User: Which surface does my minibinder cover on its target, a DUF4166 domain-containing protein from Thalassovita?

Target sequence: MDPFGQAIAAQDLIVADVVRRFHDVADTAQYRGTATVERGRGWLVQLILRLAGFPPDQTDAPVMLTLTRTDTGACWQRDFDGHLTTSFLCYDPDSHAIVERLGPFKVTMGIHAAAGRLHVAVIGMRLGPLKLPRLFWPRSDSVEQAGADGRFQFDIAADLPLLGRLIRYHGSVAVAGDDASLSL

Starting binder: SEAAMIRRIGEFLVLLELMLPEHERIVRERGLEDDPEAREMLEINRRFIAEVRRVYEERRRRAQ

Here is the predicted structure of the unmutated complex.
């Protein structure tokens, strides 16, 4: 299990099977599919996204996710049409929170489930020794669910209180190497 | 590394310093200059920038 899987299990959350399996990686798994990335408007938002290393705009374009379990949690590599990002996740058993190291930031997240969907929210943020006040936390309404086709579907959006929408990305992926559905 | 962390804090400080005038402009454009909640948020912003600057300069000095 990755850190999200550990939090799901510890809280006895009920999520769709495809969501549970996505977070139940034994060693390494790859998911492939498509995603749309919509960057927020404004020069300052664009500067933030550039400095934080977020992918550029794309519409229904290829995505590959490489999920690797590590000694301390998990490593997620996201490939948005050739734009690579890497993050590291760990699980805090005392708070049932997930901590993601993304670029220079550590983002603390809480989860809950509703109607088989996994909801993820930011509940803290740090830059090294600096604890950011809530004024600078991304407001996140991130959802993971089963798509109508049984694929893993995600919709991740982040807003800043001062600047509005930073980014939204949503898409659908399935385990790479499943060729049972391929046509000749 | 400590050097990489110092650089990241410095970049963040620049970003915060760019965001503050934008925050002040938004408050003015919305007519919220006398709103107690808006004033409190500006004060939180200014205090945090001062804290980040202090931490940045302290770490730089120790690393020299």

Advisor: It covers a greasy patch made of the target's helical stretch from Trp43 to Ile48, Pro104 and Phe105, the segment from Leu127 to Phe136, and Leu162 and Leu163. Both helices of the 64-residue binder lie against it. All structures and binding effects here are computed, not measured.

User: Binder Arg59, on helix 2, rests against target Pro129. What is the expected binding outcome of Arg59→Tyr?

Advisor: Probably improved binding. Tyrosine meets the same proline, and an uncharged side chain may suit that nonpolar ring better. This mutant becomes the parent sequence, the best design so far and the basis for further edits.

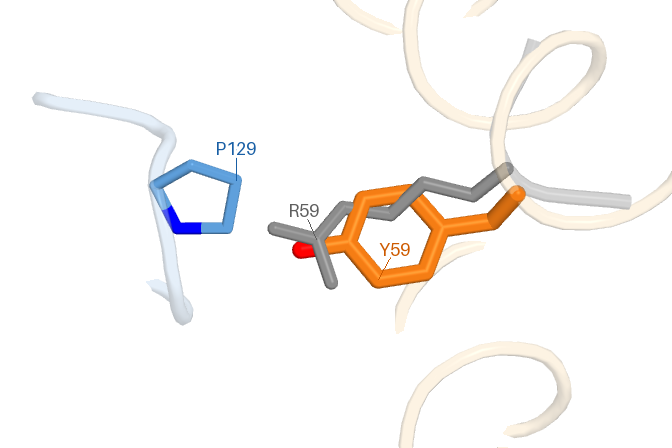
Arg59→Tyr beside target Pro129, with the old side chain in gray, the new one in orange and the target in blue. Here and below, any dashes link polar atoms that lie close in one sampled model; the description keeps to bonds found in a majority of the models.

User: Binder Met41, on helix 2, only grazes target Leu135. Classify the Met41→Ala mutant as affinity-enhancing, affinity-reducing or neutral.

Advisor: Affinity-enhancing, by prediction, so the edit is kept. Alanine also just brushes Leu135, while binder Leu15 gains contact with target Leu47 and Leu51. Trimming a long, little-used side chain may let the helices settle better.

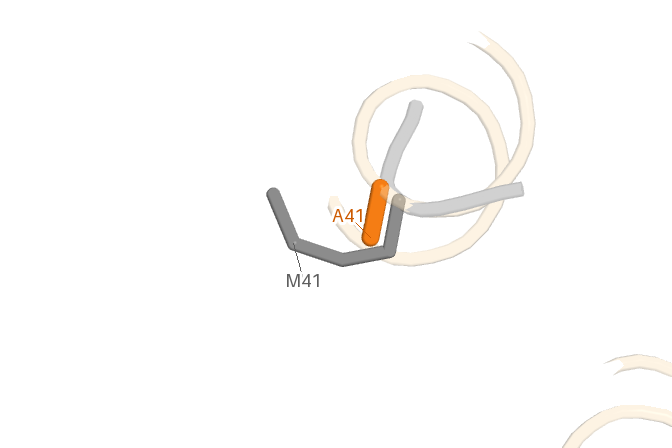
Met41→Ala, with no target residue near enough to draw.

User: Binder His23, on helix 1, leans on target Leu162. Would the binder bind better or worse after His23→Gln?

Advisor: Far worse, the prediction says, so histidine stays. Glutamine still reaches Leu162, but contacts shift elsewhere: binder Leu15 loses target Leu47 and Leu51, and binder Glu22 replaces Leu18 against target Leu44. The local contact doesn't explain so large a drop.

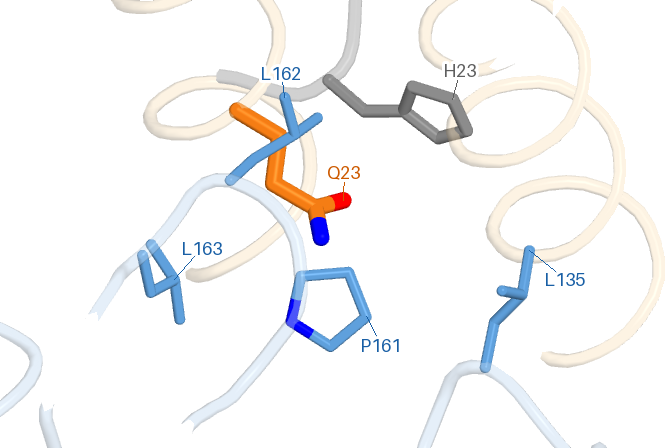
His23→Gln among target Leu135, Pro161, Leu162 and Leu163.

User: Binder Arg8, on helix 1, touches target Pro104. If we make Arg8→His, do we lose affinity?

Advisor: No, we are predicted to gain it, and the edit joins the parent sequence. Histidine keeps the proline contact, while binder Phe12 picks up target Phe105 and binder Glu51 picks up target Leu130. A compact, mostly neutral ring plausibly fits this nonpolar spot better than a long cation.

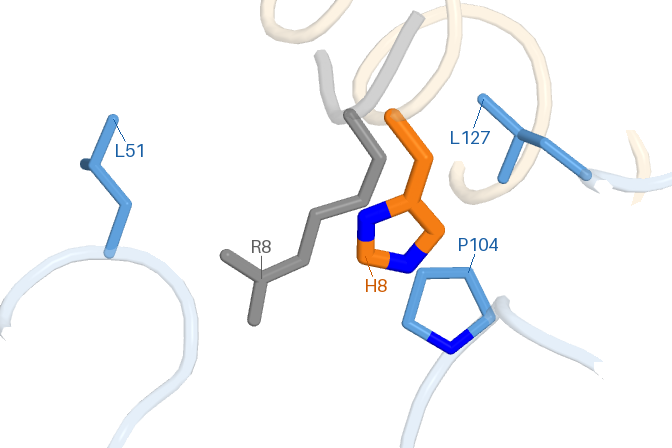
Arg8→His with target Leu51, Pro104 and Leu127.

User: Binder Glu37, on helix 2, has no lasting contact with the target. Describe how the Glu37→Arg mutant binds compared with the parent sequence.

Advisor: It is expected to bind much as the parent sequence does, and isn't kept. Arginine finds no steady partner either, which probably explains why reversing the charge matters so little.

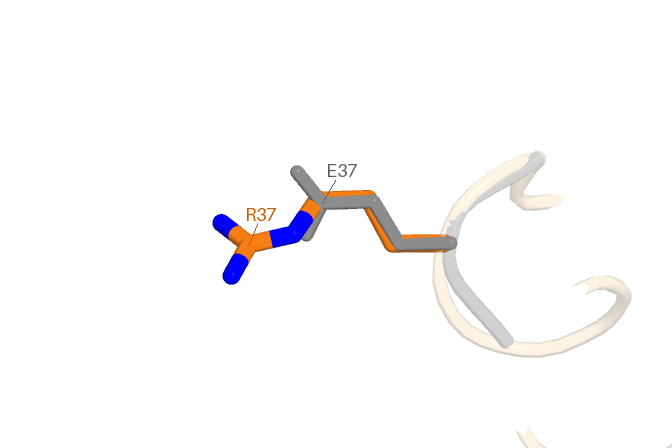
Glu37→Arg, with the target too distant to be drawn.

User: Binder Ile9, on helix 1, sits against target Leu127 and Leu130. Were the binder to carry Ile9→Arg, how would it fare?

Advisor: Likely far worse than the parent sequence, so isoleucine stays. The prediction cannot place this mutant reliably on the target, leaving its contacts unknown. Presumably a charged group is costly to bury between two leucines.

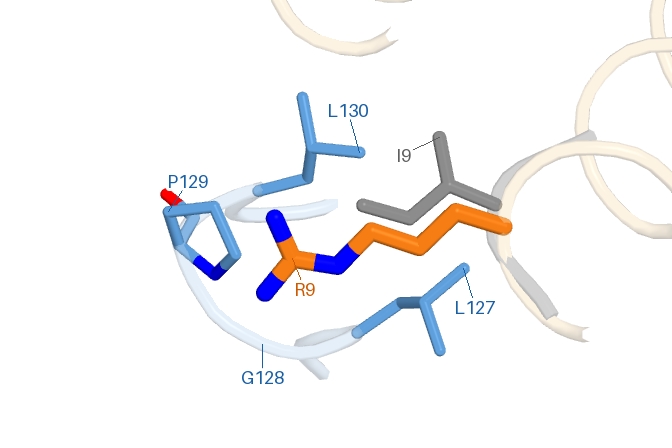
Ile9→Arg overlaid on the earlier design's pose, with target Leu127, Gly128, Pro129 and Leu130.

User: Binder Asn45, on helix 2, contacts target Leu135. What binding outcome should we expect from Asn45→His?

Advisor: Improved binding is predicted, and the edit carries forward. Histidine lies against target Phe136 instead of Leu135. Its ring may offer that aromatic side chain a better partner than a small polar amide can.

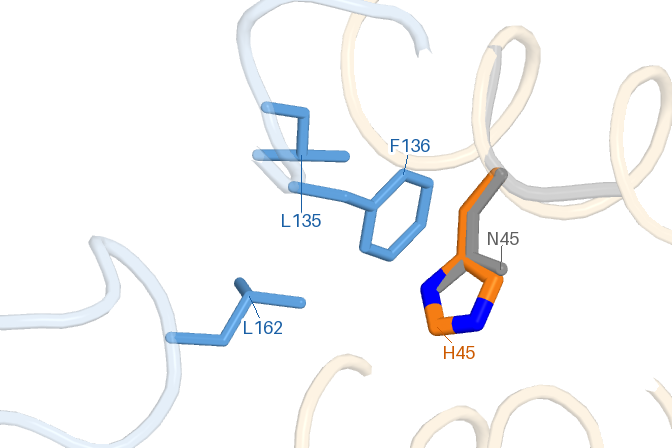
Asn45→His with target Leu135, Phe136 and Leu162.

User: Binder Phe48, on helix 2, nestles against target Leu132, Pro133 and Phe136. Is Phe48→Leu affinity-enhancing, affinity-reducing or neutral?

Advisor: Affinity-reducing, as modelled, so phenylalanine remains. Leucine holds Pro133 and Phe136 but loses Leu132, and among other shifts, binder Ile9 and Val52 come away from target Leu130. The smaller side chain seems unable to span the surface that an aromatic ring covers.

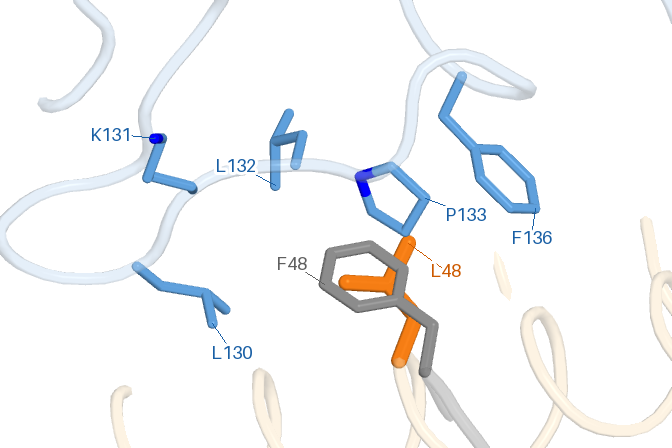
Phe48→Leu facing target Leu130, Lys131, Leu132, Pro133 and Phe136.

User: Binder His23 still rests on target Leu162. Would binding be better or worse after His23→Ile?

Advisor: Neither, it is predicted to be similar, and the parent sequence stands. Isoleucine touches target Leu162 and Leu163, and binder Arg30 hydrogen-bonds to the Leu162 backbone. However, binder Met19 loses target Leu163 and binder Leu18 loses target Trp43, so gains and losses may cancel.

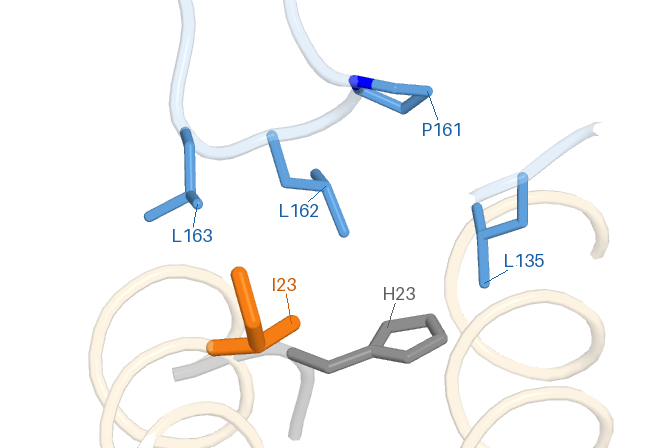
His23→Ile with target Leu135, Pro161, Leu162 and Leu163.

User: Binder Glu51, on helix 2, lies along target Leu130. Does Glu51→Arg cost us affinity?

Advisor: No, computed affinity holds about level, and the edit is left out. Arginine touches the same leucine. Both residues probably use their hydrocarbon stems for this, making the charge at the tip unimportant.

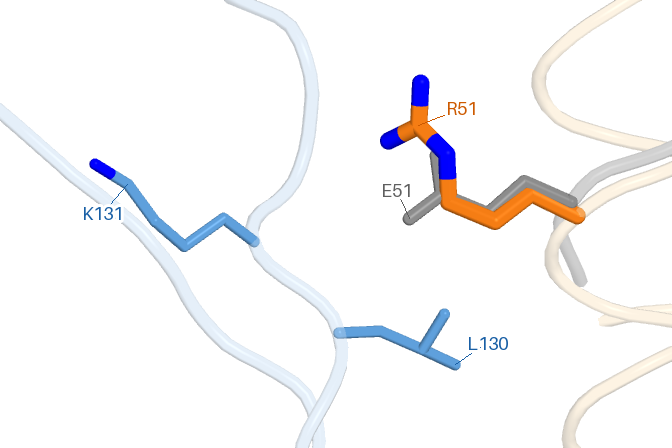
Glu51→Arg beside target Leu130 and Lys131.

User: Binder Leu16, on helix 1, presses on target Phe136. How does the Leu16→Glu mutant bind relative to the parent sequence?

Advisor: It is predicted to bind more weakly, so leucine stays. Glutamate still meets Phe136, but probably pays for shedding water beside a nonpolar ring. Binder Met19 also loses target Leu163, and new contacts there from binder His23 and Ile26 apparently don't compensate.

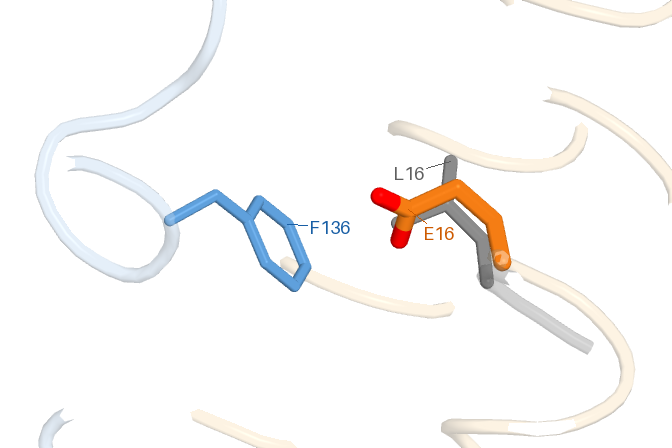
Leu16→Glu next to target Phe136.

User: Binder Glu22, on helix 1, touches target Leu44. How would a binder carrying Glu22→Arg fare against the target?

Advisor: Likely far worse than the parent sequence, which keeps its glutamate. The mutant is modelled in a different pose, with arginine merely skimming target Leu130. The lost leucine contact alone doesn't explain why reversing this charge is so disruptive.

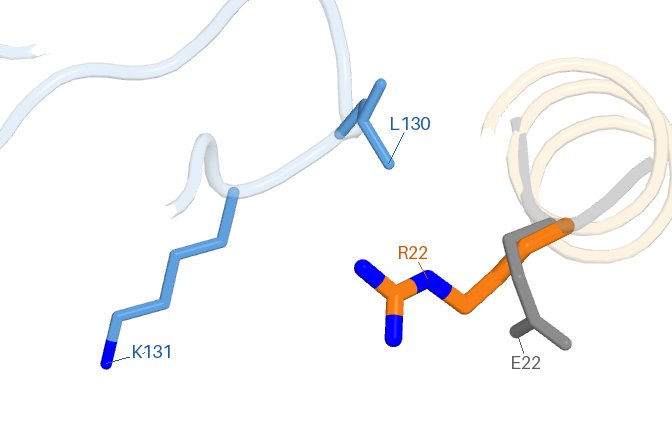
Glu22→Arg with target Leu130 and Lys131, the old binder overlaid on the new pose.

User: Binder Ile26, on helix 1, hardly reaches target Leu162. What is the expected outcome of Ile26→Val?

Advisor: Probably unchanged binding, and the edit isn't adopted. Valine makes the same glancing contact, so the carbon it lacks likely contributes little.

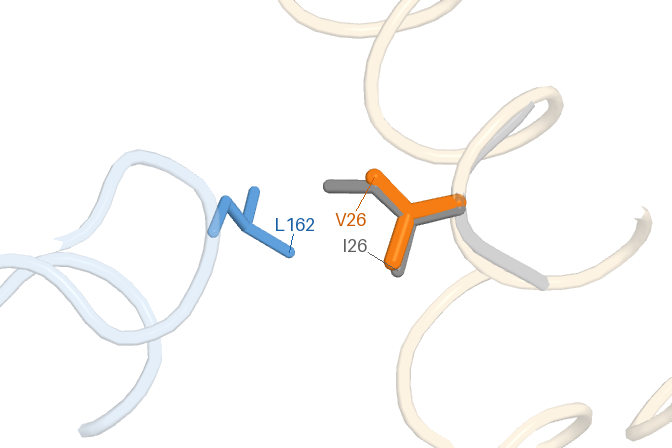
Ile26→Val near target Leu162.

User: Binder Tyr59 lies against target Pro129. How would you classify the effect of Tyr59→Ile on affinity?

Advisor: Neutral in the prediction, so tyrosine remains. Isoleucine scarcely reaches the proline yet does about as well. The earlier gain here may therefore owe more to removing arginine than to adding a ring.

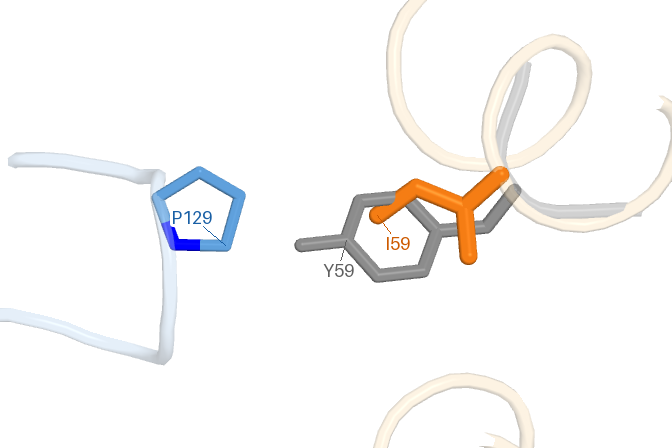
Tyr59→Ile beside target Pro129.

User: Take binder His23 again, against target Leu162. Would the binder bind better or worse after His23→Asn?

Advisor: Neither, similar binding is expected, and histidine stays. Asparagine keeps the contact, binder Arg30 hydrogen-bonds to the target's Leu162 backbone, and binder Met19 loses target Leu163. Since isoleucine and asparagine are both tolerated, polarity alone can't explain the glutamine result, which also comes from an earlier parent sequence.

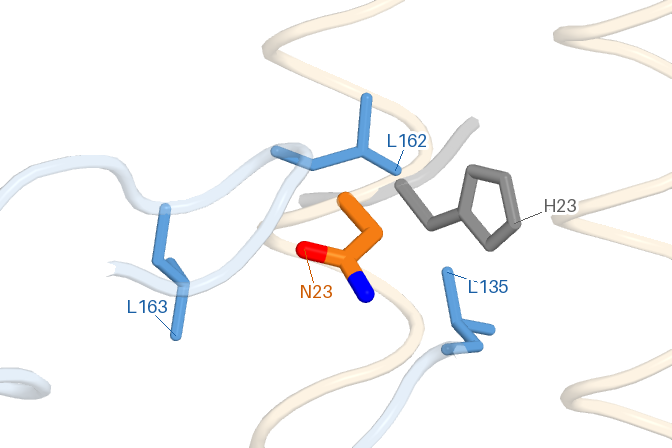
His23→Asn with target Leu135, Leu162 and Leu163.

User: Binder Phe48 covers target Leu132, Pro133 and Phe136. If we make Phe48→Tyr, do we lose affinity?

Advisor: No, predicted affinity is about the same, and the parent sequence is unchanged. Tyrosine retains Pro133 and Phe136 and trades Leu132 for target Lys131, hydrogen-bonding to its backbone. Set beside the leucine mutant, this suggests that the aromatic ring matters, while the hydroxyl brings no net benefit.

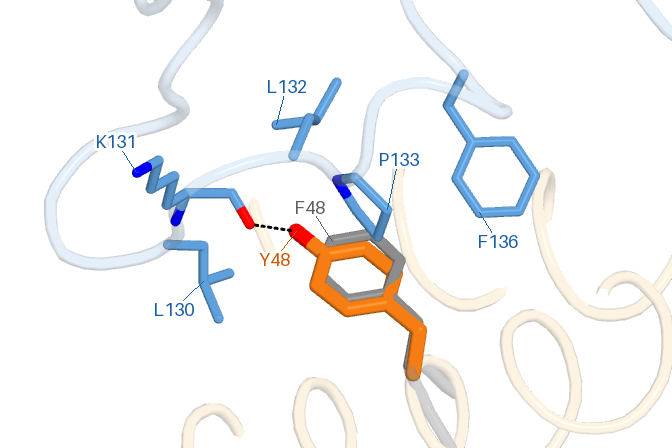
Phe48→Tyr facing target Leu130, Lys131, Leu132, Pro133 and Phe136.

User: Which design comes out best overall?

Advisor: The one carrying Arg8→His + Met41→Ala + Asn45→His + Arg59→Tyr. It is predicted to bind far better than the starting binder, with a confidently modelled interface.

Its sequence: SEAAMIRHIGEFLVLLELMLPEHERIVRERGLEDDPEAREALEIHRRFIAEVRRVYEEYRRRAQ

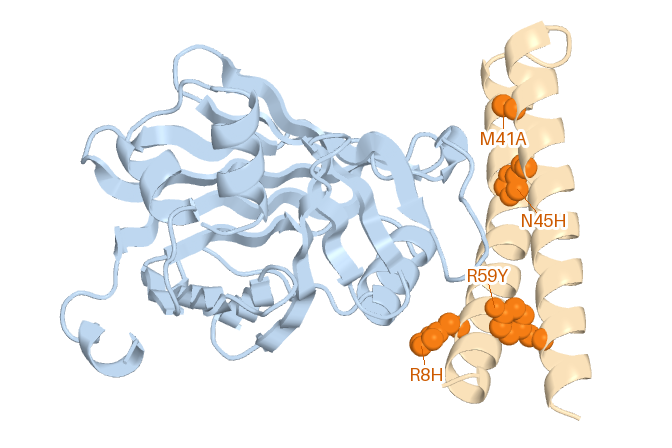
The whole final complex, with the target in pale blue, the binder in pale orange and side chains that differ from the start as orange spheres.

User: What does this target want from a binder?

Advisor: The predictions favor a nonpolar face built around three binder residues: Ile9 against target Leu127 and Leu130, Leu16 against target Phe136, and phenylalanine or tyrosine at position 48 over target Pro133 and Phe136. Binder Phe12, Leu15, Leu18, Met19, Ile44, Val52 and Val55 extend that face, though no edit tests them.

Around it, they favor uncharged side chains over arginine beside the target's prolines, with histidine at binder position 8 and tyrosine or isoleucine at 59. They also prefer histidine at 45 and a small alanine at 41. Binder positions 26, 37 and 51 tolerate the edits tried, and 23 accepts histidine, isoleucine or asparagine.

They argue against charge at binder positions 9 and 16, leucine at 48, arginine in place of Glu22, and glutamine at 23. Mutants that add a hydrogen bond to the target's backbone show no predicted gain, so close nonpolar fit appears to be the better guide on this surface.